Q: A glutamate stands out on the helical face of this target, a DUF3572 domain-containing protein from Devosia. The binder is a nanobody, numbered sequentially along its chain.

Target: MTFTSRFPEDEKKQKSTSHKQFAEAALGYLAAAPDELARFMAAAGYDPDQLRSAIDSNELDLALMDYFATNEPALLAMCSNMKLDVESFMAAWRRLNGAL

Starting binder: QVQLVESGGGLVQAGDSLTLSCAASGRTDRIRSMGWFRQHPGKEREFVASIRLSLGTTYYADSVKGRFTISRDDVKNMVYLQMNSLKPEDTAVYYCAAGRLYRNPHLEENYDYWGQGTQVTVSS

Folding the sequences together gives this model.
Amino acid sequence: MTFTSRFPEDEKKQKSTSHKQFAEAALGYLAAAPDELARFMAAAGYDPDQLRSAIDSNELDLALMDYFATNEPALLAMCSNMKLDVESFMAAWRRLNGAL
Amino acid sequence: QVQLVESGGGLVQAGDSLTLSCAASGRTDRIRSMGWFRQHPGKEREFVASIRLSLGTTYYADSVKGRFTISRDDVKNMVYLQMNSLKPEDTAVYYCAAGRLYRNPHLEENYDYWGQGTQVTVSS
């Protein structure tokens, strides 16, 4: 019998947040949109080395969500391109920022 | 919602060291960055240092690089500014700031909460 203590806690922590799906889509969009990528990097304060270091981090996920949630033209373009529902994105972002 | 309280300011001699502390309380689970700004008499507040709380990435104004170090204690909800090799031109009121979004750390408008400030005076 093999028991690993990682699965229950890791699965709870990692599986259930829709913001990770949105952040992945946002990053994918930016990879194909160099002008918007440059604007994101300036707004979030990343240089290229810092962005690379942040890949797969919760910090980058949150920075991507913050950028698009507060830049409506970019949000609409990204959601259209990536076939995402804008209201679902905004609901996920609001959950990350608590009850405002 | 979030309260920030600075401590550790005072009067020191040029070349001395001083550590500022910032205690965060309240709803701190949504704080993404904390930093320090300073205001010289008659001037606008200027950026000093910032730390992103997820990865611990740090940012410094050019005027303090190599002399100041920002650090954190997540258990105590504290952020510190270690100031070494102090100069008279470091004399200012130092403000702790906290932001809820991951934004460019150099811009004071990207910070949502502010402390009352602590005076640092460096005499020659």

Where does the glutamate fit in?

A: It is the target's Glu59, where the binder's CDR2 and CDR3 loops meet. All structures and outcomes here are unverified predictions from a structural model. Each mutant is compared with the parent, the best binder so far.

Q: Does arginine 52 to proline, with tyrosine 102 to phenylalanine, strengthen binding?

A: No, predicted binding gets much weaker. In CDR2, Arg52 forms a salt bridge with target Glu59 and hydrogen-bonds to Tyr46 and the Ala44 backbone. Proline can do neither, a plausible cause, but the mutant cannot be placed reliably.

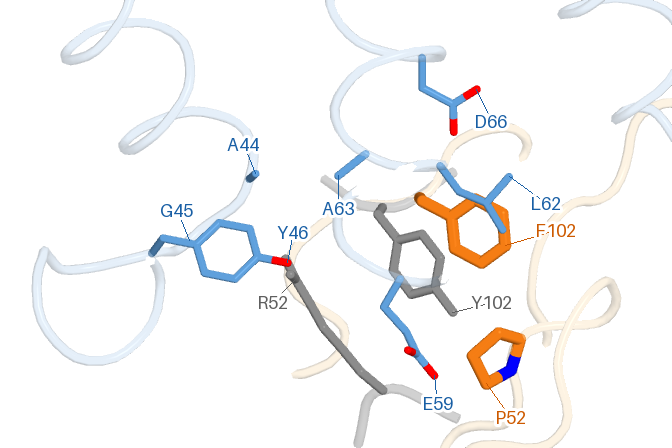
Arginine 52 to proline and tyrosine 102 to phenylalanine near target Ala44, Glu59 and Leu62, with old side chains gray, new ones orange and target residues blue. Each close-up shows one of several predicted models, with close polar atoms joined by dashes; the discussion ignores those that don't recur across predictions.

Q: Would leucine 55 to isoleucine, tyrosine 59 to histidine and arginine 103 to leucine tighten or loosen the grip?

A: Neither, the model suggests. Ile55 keeps leucine's contacts, His59 moves from target Gln50 to Gly45, and Leu103 trades a hydrogen bond with target Thr70 for packing against Asp66. The binder shifts, and gains and losses may cancel.

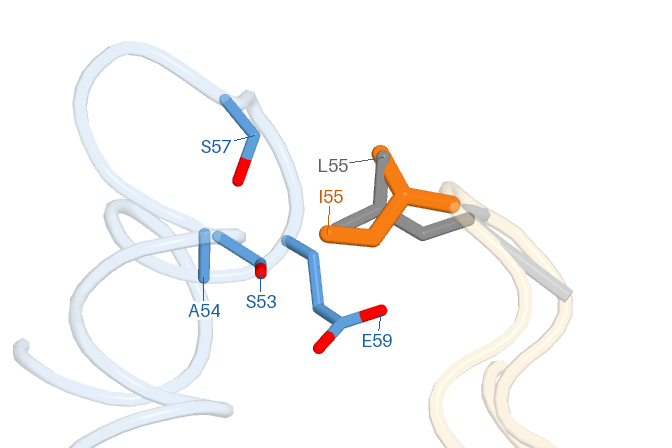
Leucine 55 to isoleucine beside target Ala54, Ser57 and Glu59.

Q: I can only afford improvements. Does leucine 55 to glycine qualify?

A: It doesn't; predicted binding is flat. Packing against target Ala54, Ser57 and Glu59 largely disappears, but the binder shifts and its Thr57 hydrogen-bonds to that glutamate, perhaps compensating.

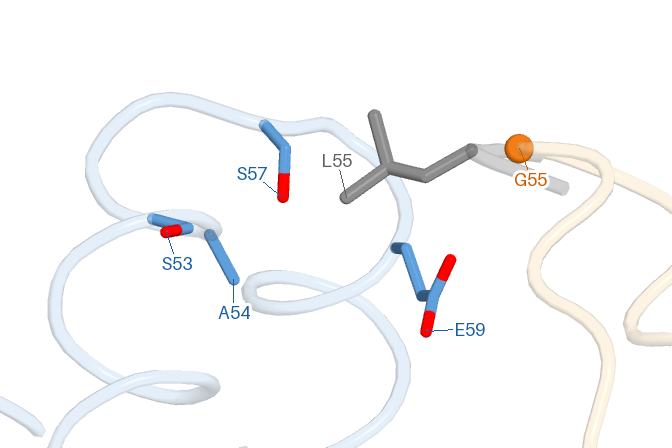
Leucine 55 to glycine beside target Ala54, Ser57 and Glu59.

Q: Is binding lost with arginine 30 to tyrosine, serine 54 to tyrosine and tyrosine 102 to leucine?

A: No, a gain is predicted, and this becomes the parent. In CDR1, Tyr30 exchanges arginine's backbone hydrogen bonds for packing against target Arg6, Asn97 and Gly98. Tyr54 reaches target Phe7 and Asn58, while Leu102 keeps tyrosine's contacts. The new rings may help by covering more surface, though no mutation is tested alone.

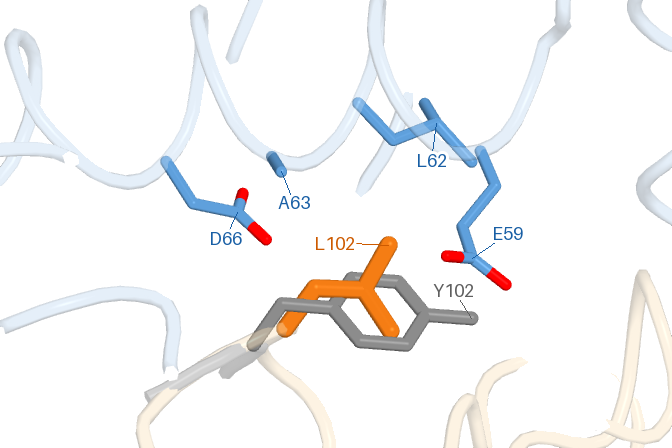
Tyrosine 102 to leucine against target Glu59, Leu62, Ala63 and Asp66.

Q: With tyrosine 54 to phenylalanine and arginine 103 to lysine, is binding tightened or loosened?

A: Tightened, by the look of the prediction, so both carry forward. Phe54 loses the hydrogen bond to target Asn58 but adds packing against Glu59 and Leu62, which suits a nonpolar ring. Lys103 hydrogen-bonds to target Thr70, which arginine only grazes in the parent. Either could be responsible.

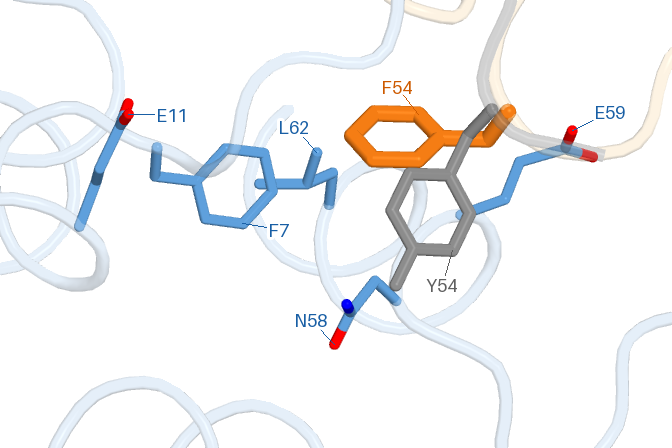
Tyrosine 54 to phenylalanine among target Phe7, Asn58, Glu59 and Leu62.

Q: Does aspartate 29 to threonine strengthen the hold?

A: No, predicted binding stays roughly where it was. Packing against target Met1 fades while the binder's Tyr30 picks up target Leu96, possibly an even trade.

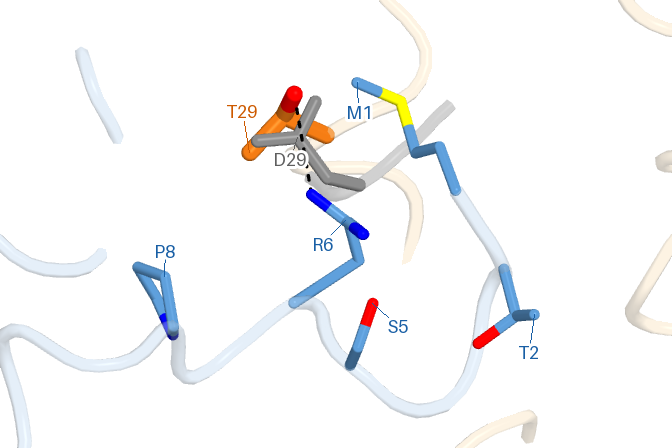
Aspartate 29 to threonine near target Met1 and Arg6.

Q: Would histidine 106 to glutamine tighten or loosen the grip?

A: Tighten it, the model predicts, making this the parent. Neither side chain touches the target consistently, but the binder's Asn104 gains a backbone hydrogen bond to target Ala44. The effect may be indirect, through the shape of CDR3.

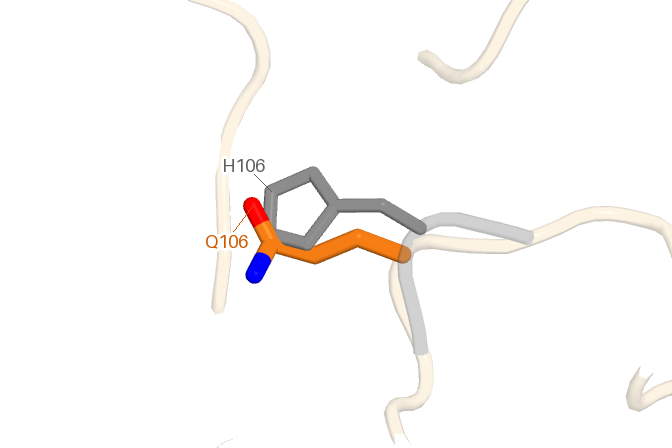
Histidine 106 to glutamine, with no target residue close enough to draw.

Q: Do arginine 27 to serine, aspartate 29 to arginine and leucine 55 to isoleucine qualify as an improvement?

A: They don't; predicted binding goes down. Ser27 lets go of target Met1, and Ile55 loses target Ser57 and the backbone hydrogen bond to Glu59. Arg29 replaces a salt bridge to target Arg6 with a like charge, which may add repulsion.

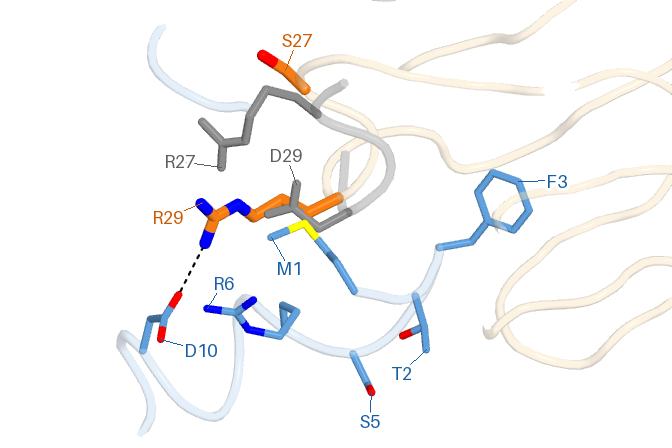
Aspartate 29 to arginine and arginine 27 to serine near target Met1, Phe3 and Arg6.

Q: Is binding lost with arginine 32 to isoleucine and arginine 100 to tyrosine?

A: Yes, predicted binding declines steeply. The arginines hydrogen-bond to the target backbone at Leu96 and Asn97 respectively, and neither replacement does. Those losses seem to outweigh removing a positive charge beside target Arg6.

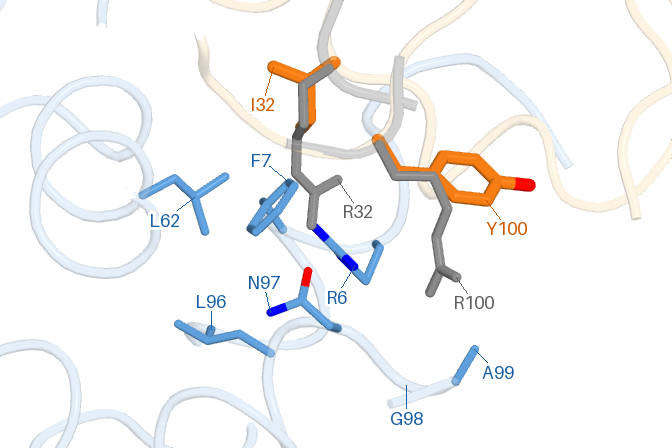
Arginine 32 to isoleucine and arginine 100 to tyrosine near target Arg6, Leu96 and Asn97.

Q: With arginine 52 to glutamine, leucine 101 to serine and leucine 102 to aspartate, is binding tightened or loosened?

A: Greatly loosened in the model, which finds no dependable placement. In the parent, Arg52 holds the target's Ala44 backbone, and the leucines between them cover target Glu59, Leu62, Ala63 and Asp66. Aspartate among those acids would probably be repelled, though all three mutations could contribute.

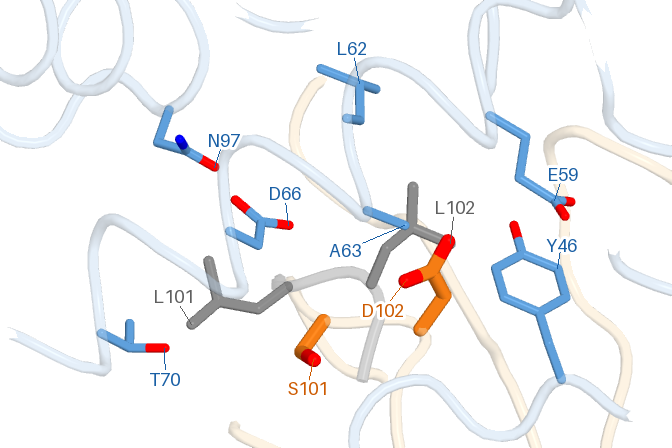
Leucine 102 to aspartate and leucine 101 to serine, laid onto the parent's pose near target Glu59, Leu62 and Asp66.

Q: Do phenylalanine 54 to leucine, leucine 101 to alanine and asparagine 104 to tyrosine strengthen binding?

A: No, predicted binding gets far weaker. Leu54 misses target Thr4, Phe7 and Leu62, Ala101 scarcely reaches target Asp66, and Tyr104 loses asparagine's hydrogen bonds to the target backbone at Ala42 and Ala44. The damage may well be shared.

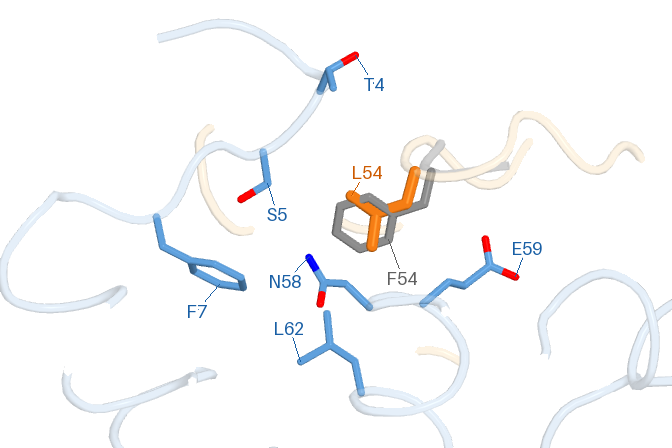
Phenylalanine 54 to leucine near target Phe7, Glu59 and Leu62.

Q: Would isoleucine 31 to tyrosine and proline 105 to tyrosine tighten or loosen the grip?

A: Loosen it sharply, with no trustworthy pose predicted. The originals only brush target Phe3 and Ala44 respectively, so contacts explain little. Bulky rings might disturb the loops.

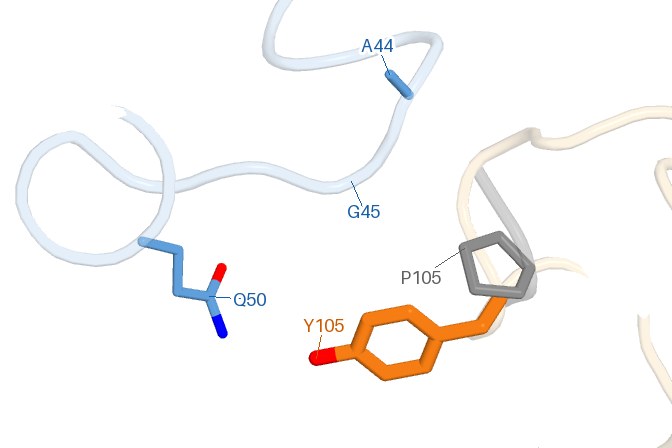
Proline 105 to tyrosine near target Ala44, Gly45 and Gln50.

Q: Does arginine 52 to tyrosine earn a place in my budget?

A: It doesn't; predicted binding is flat. Tyrosine keeps the hydrogen bond to the target's Ala44 backbone and the packing against Glu59, and adds target Tyr46. A positive charge here therefore seems dispensable.

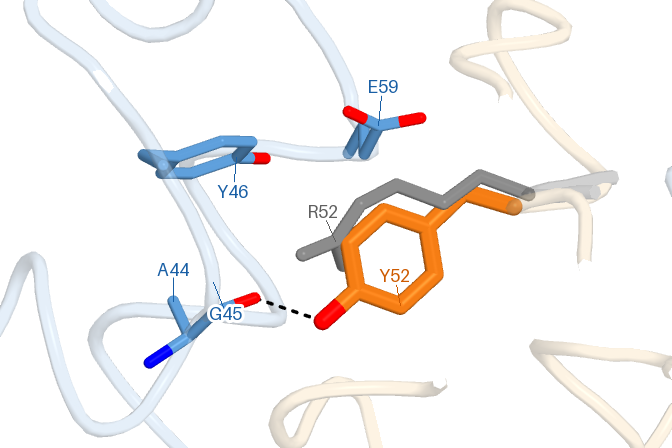
Arginine 52 to tyrosine beside target Ala44, Tyr46 and Glu59.

Q: Is binding lost with tyrosine 59 to aspartate?

A: No, it's predicted to be preserved. Tyrosine packs against target Gln50 and hydrogen-bonds to the Gly45 backbone. Aspartate instead bonds to that glutamine while the binder's Arg52 takes over the glycine, which apparently suffices.

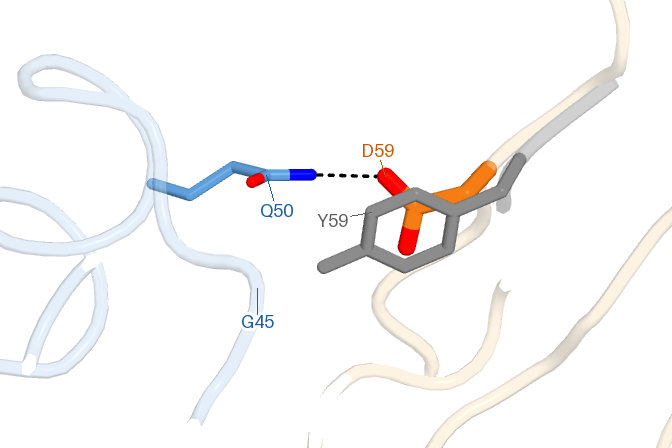
Tyrosine 59 to aspartate near target Gly45 and Gln50.

Q: With aspartate 29 to glutamate and arginine 52 to threonine, is binding tightened or loosened?

A: Loosened a great deal, going by the prediction. Glu29 still touches target Arg6, without the salt bridge. Thr52 hydrogen-bonds to target Glu59 but loses Ala44. Since position 29 tolerates threonine, the short side chain at 52 is the likelier cause.

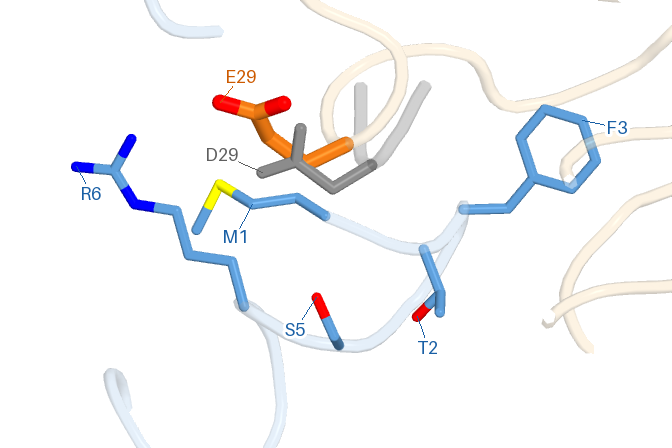
Aspartate 29 to glutamate near target Met1 and Arg6.

Q: Does tyrosine 59 to phenylalanine strengthen binding?

A: No, predicted binding gets weaker. The ring still meets target Gln50, but the hydrogen bond to Gly45 goes with the hydroxyl. Histidine and aspartate both form hydrogen bonds here and are tolerated, suggesting that polarity matters.

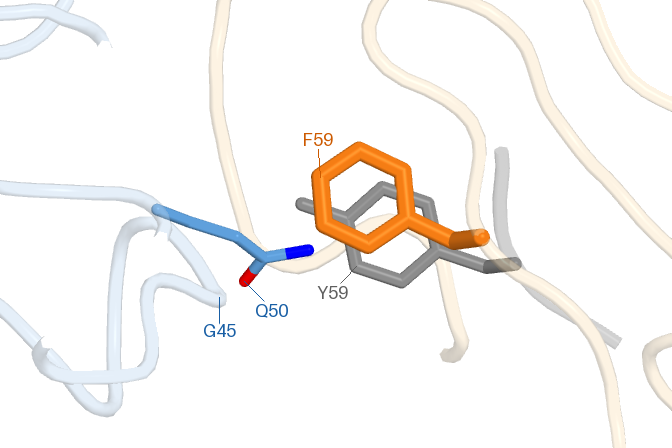
Tyrosine 59 to phenylalanine near target Gly45 and Gln50.

Q: Which design is best overall?

A: The parent carrying Tyr30, Phe54, Leu102, Lys103 and Gln106. It is predicted to bind far better than the start, with a confidently modelled interface.

Final binder: QVQLVESGGGLVQAGDSLTLSCAASGRTDYIRSMGWFRQHPGKEREFVASIRLFLGTTYYADSVKGRFTISRDDVKNMVYLQMNSLKPEDTAVYYCAAGRLLKNPQLEENYDYWGQGTQVTVSS

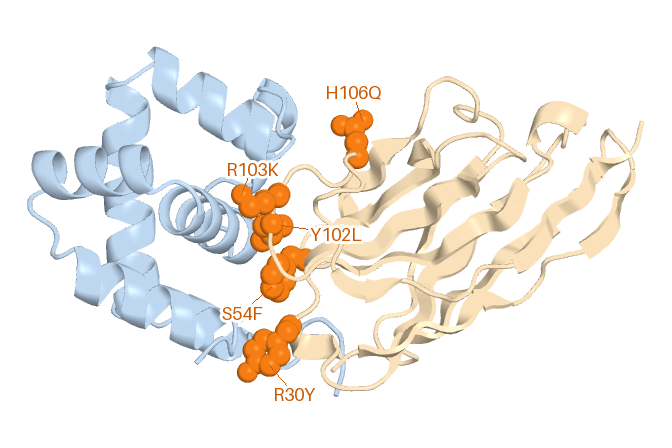
The final complex, target pale blue and binder pale orange, with side chains that differ from the start as orange spheres.

Q: What does this target want from a binder?

A: The predictions favor nonpolar packing ringed by hydrogen bonds to the target backbone. Binder Phe54 and Leu102 cover target Glu59 and Leu62, with the ring extending to Phe7, while binder Tyr30 lies against target Arg6 and Asn97. Position 52 appears to need a long hydrogen-bond donor, arginine or tyrosine, that reaches target Ala44, and position 59 a polar group. The predictions also favor glutamine at 106 and keeping the binder's Arg32, Arg100, Leu101, Lys103 and Asn104, although the evidence for those five comes from combined mutations. Position 55 looks forgiving.

They disfavor phenylalanine at 59 and, less certainly because other mutations come along, short side chains at 52, positive charge at 29, an acid at 102 and bulky rings at 31, 104 or 105.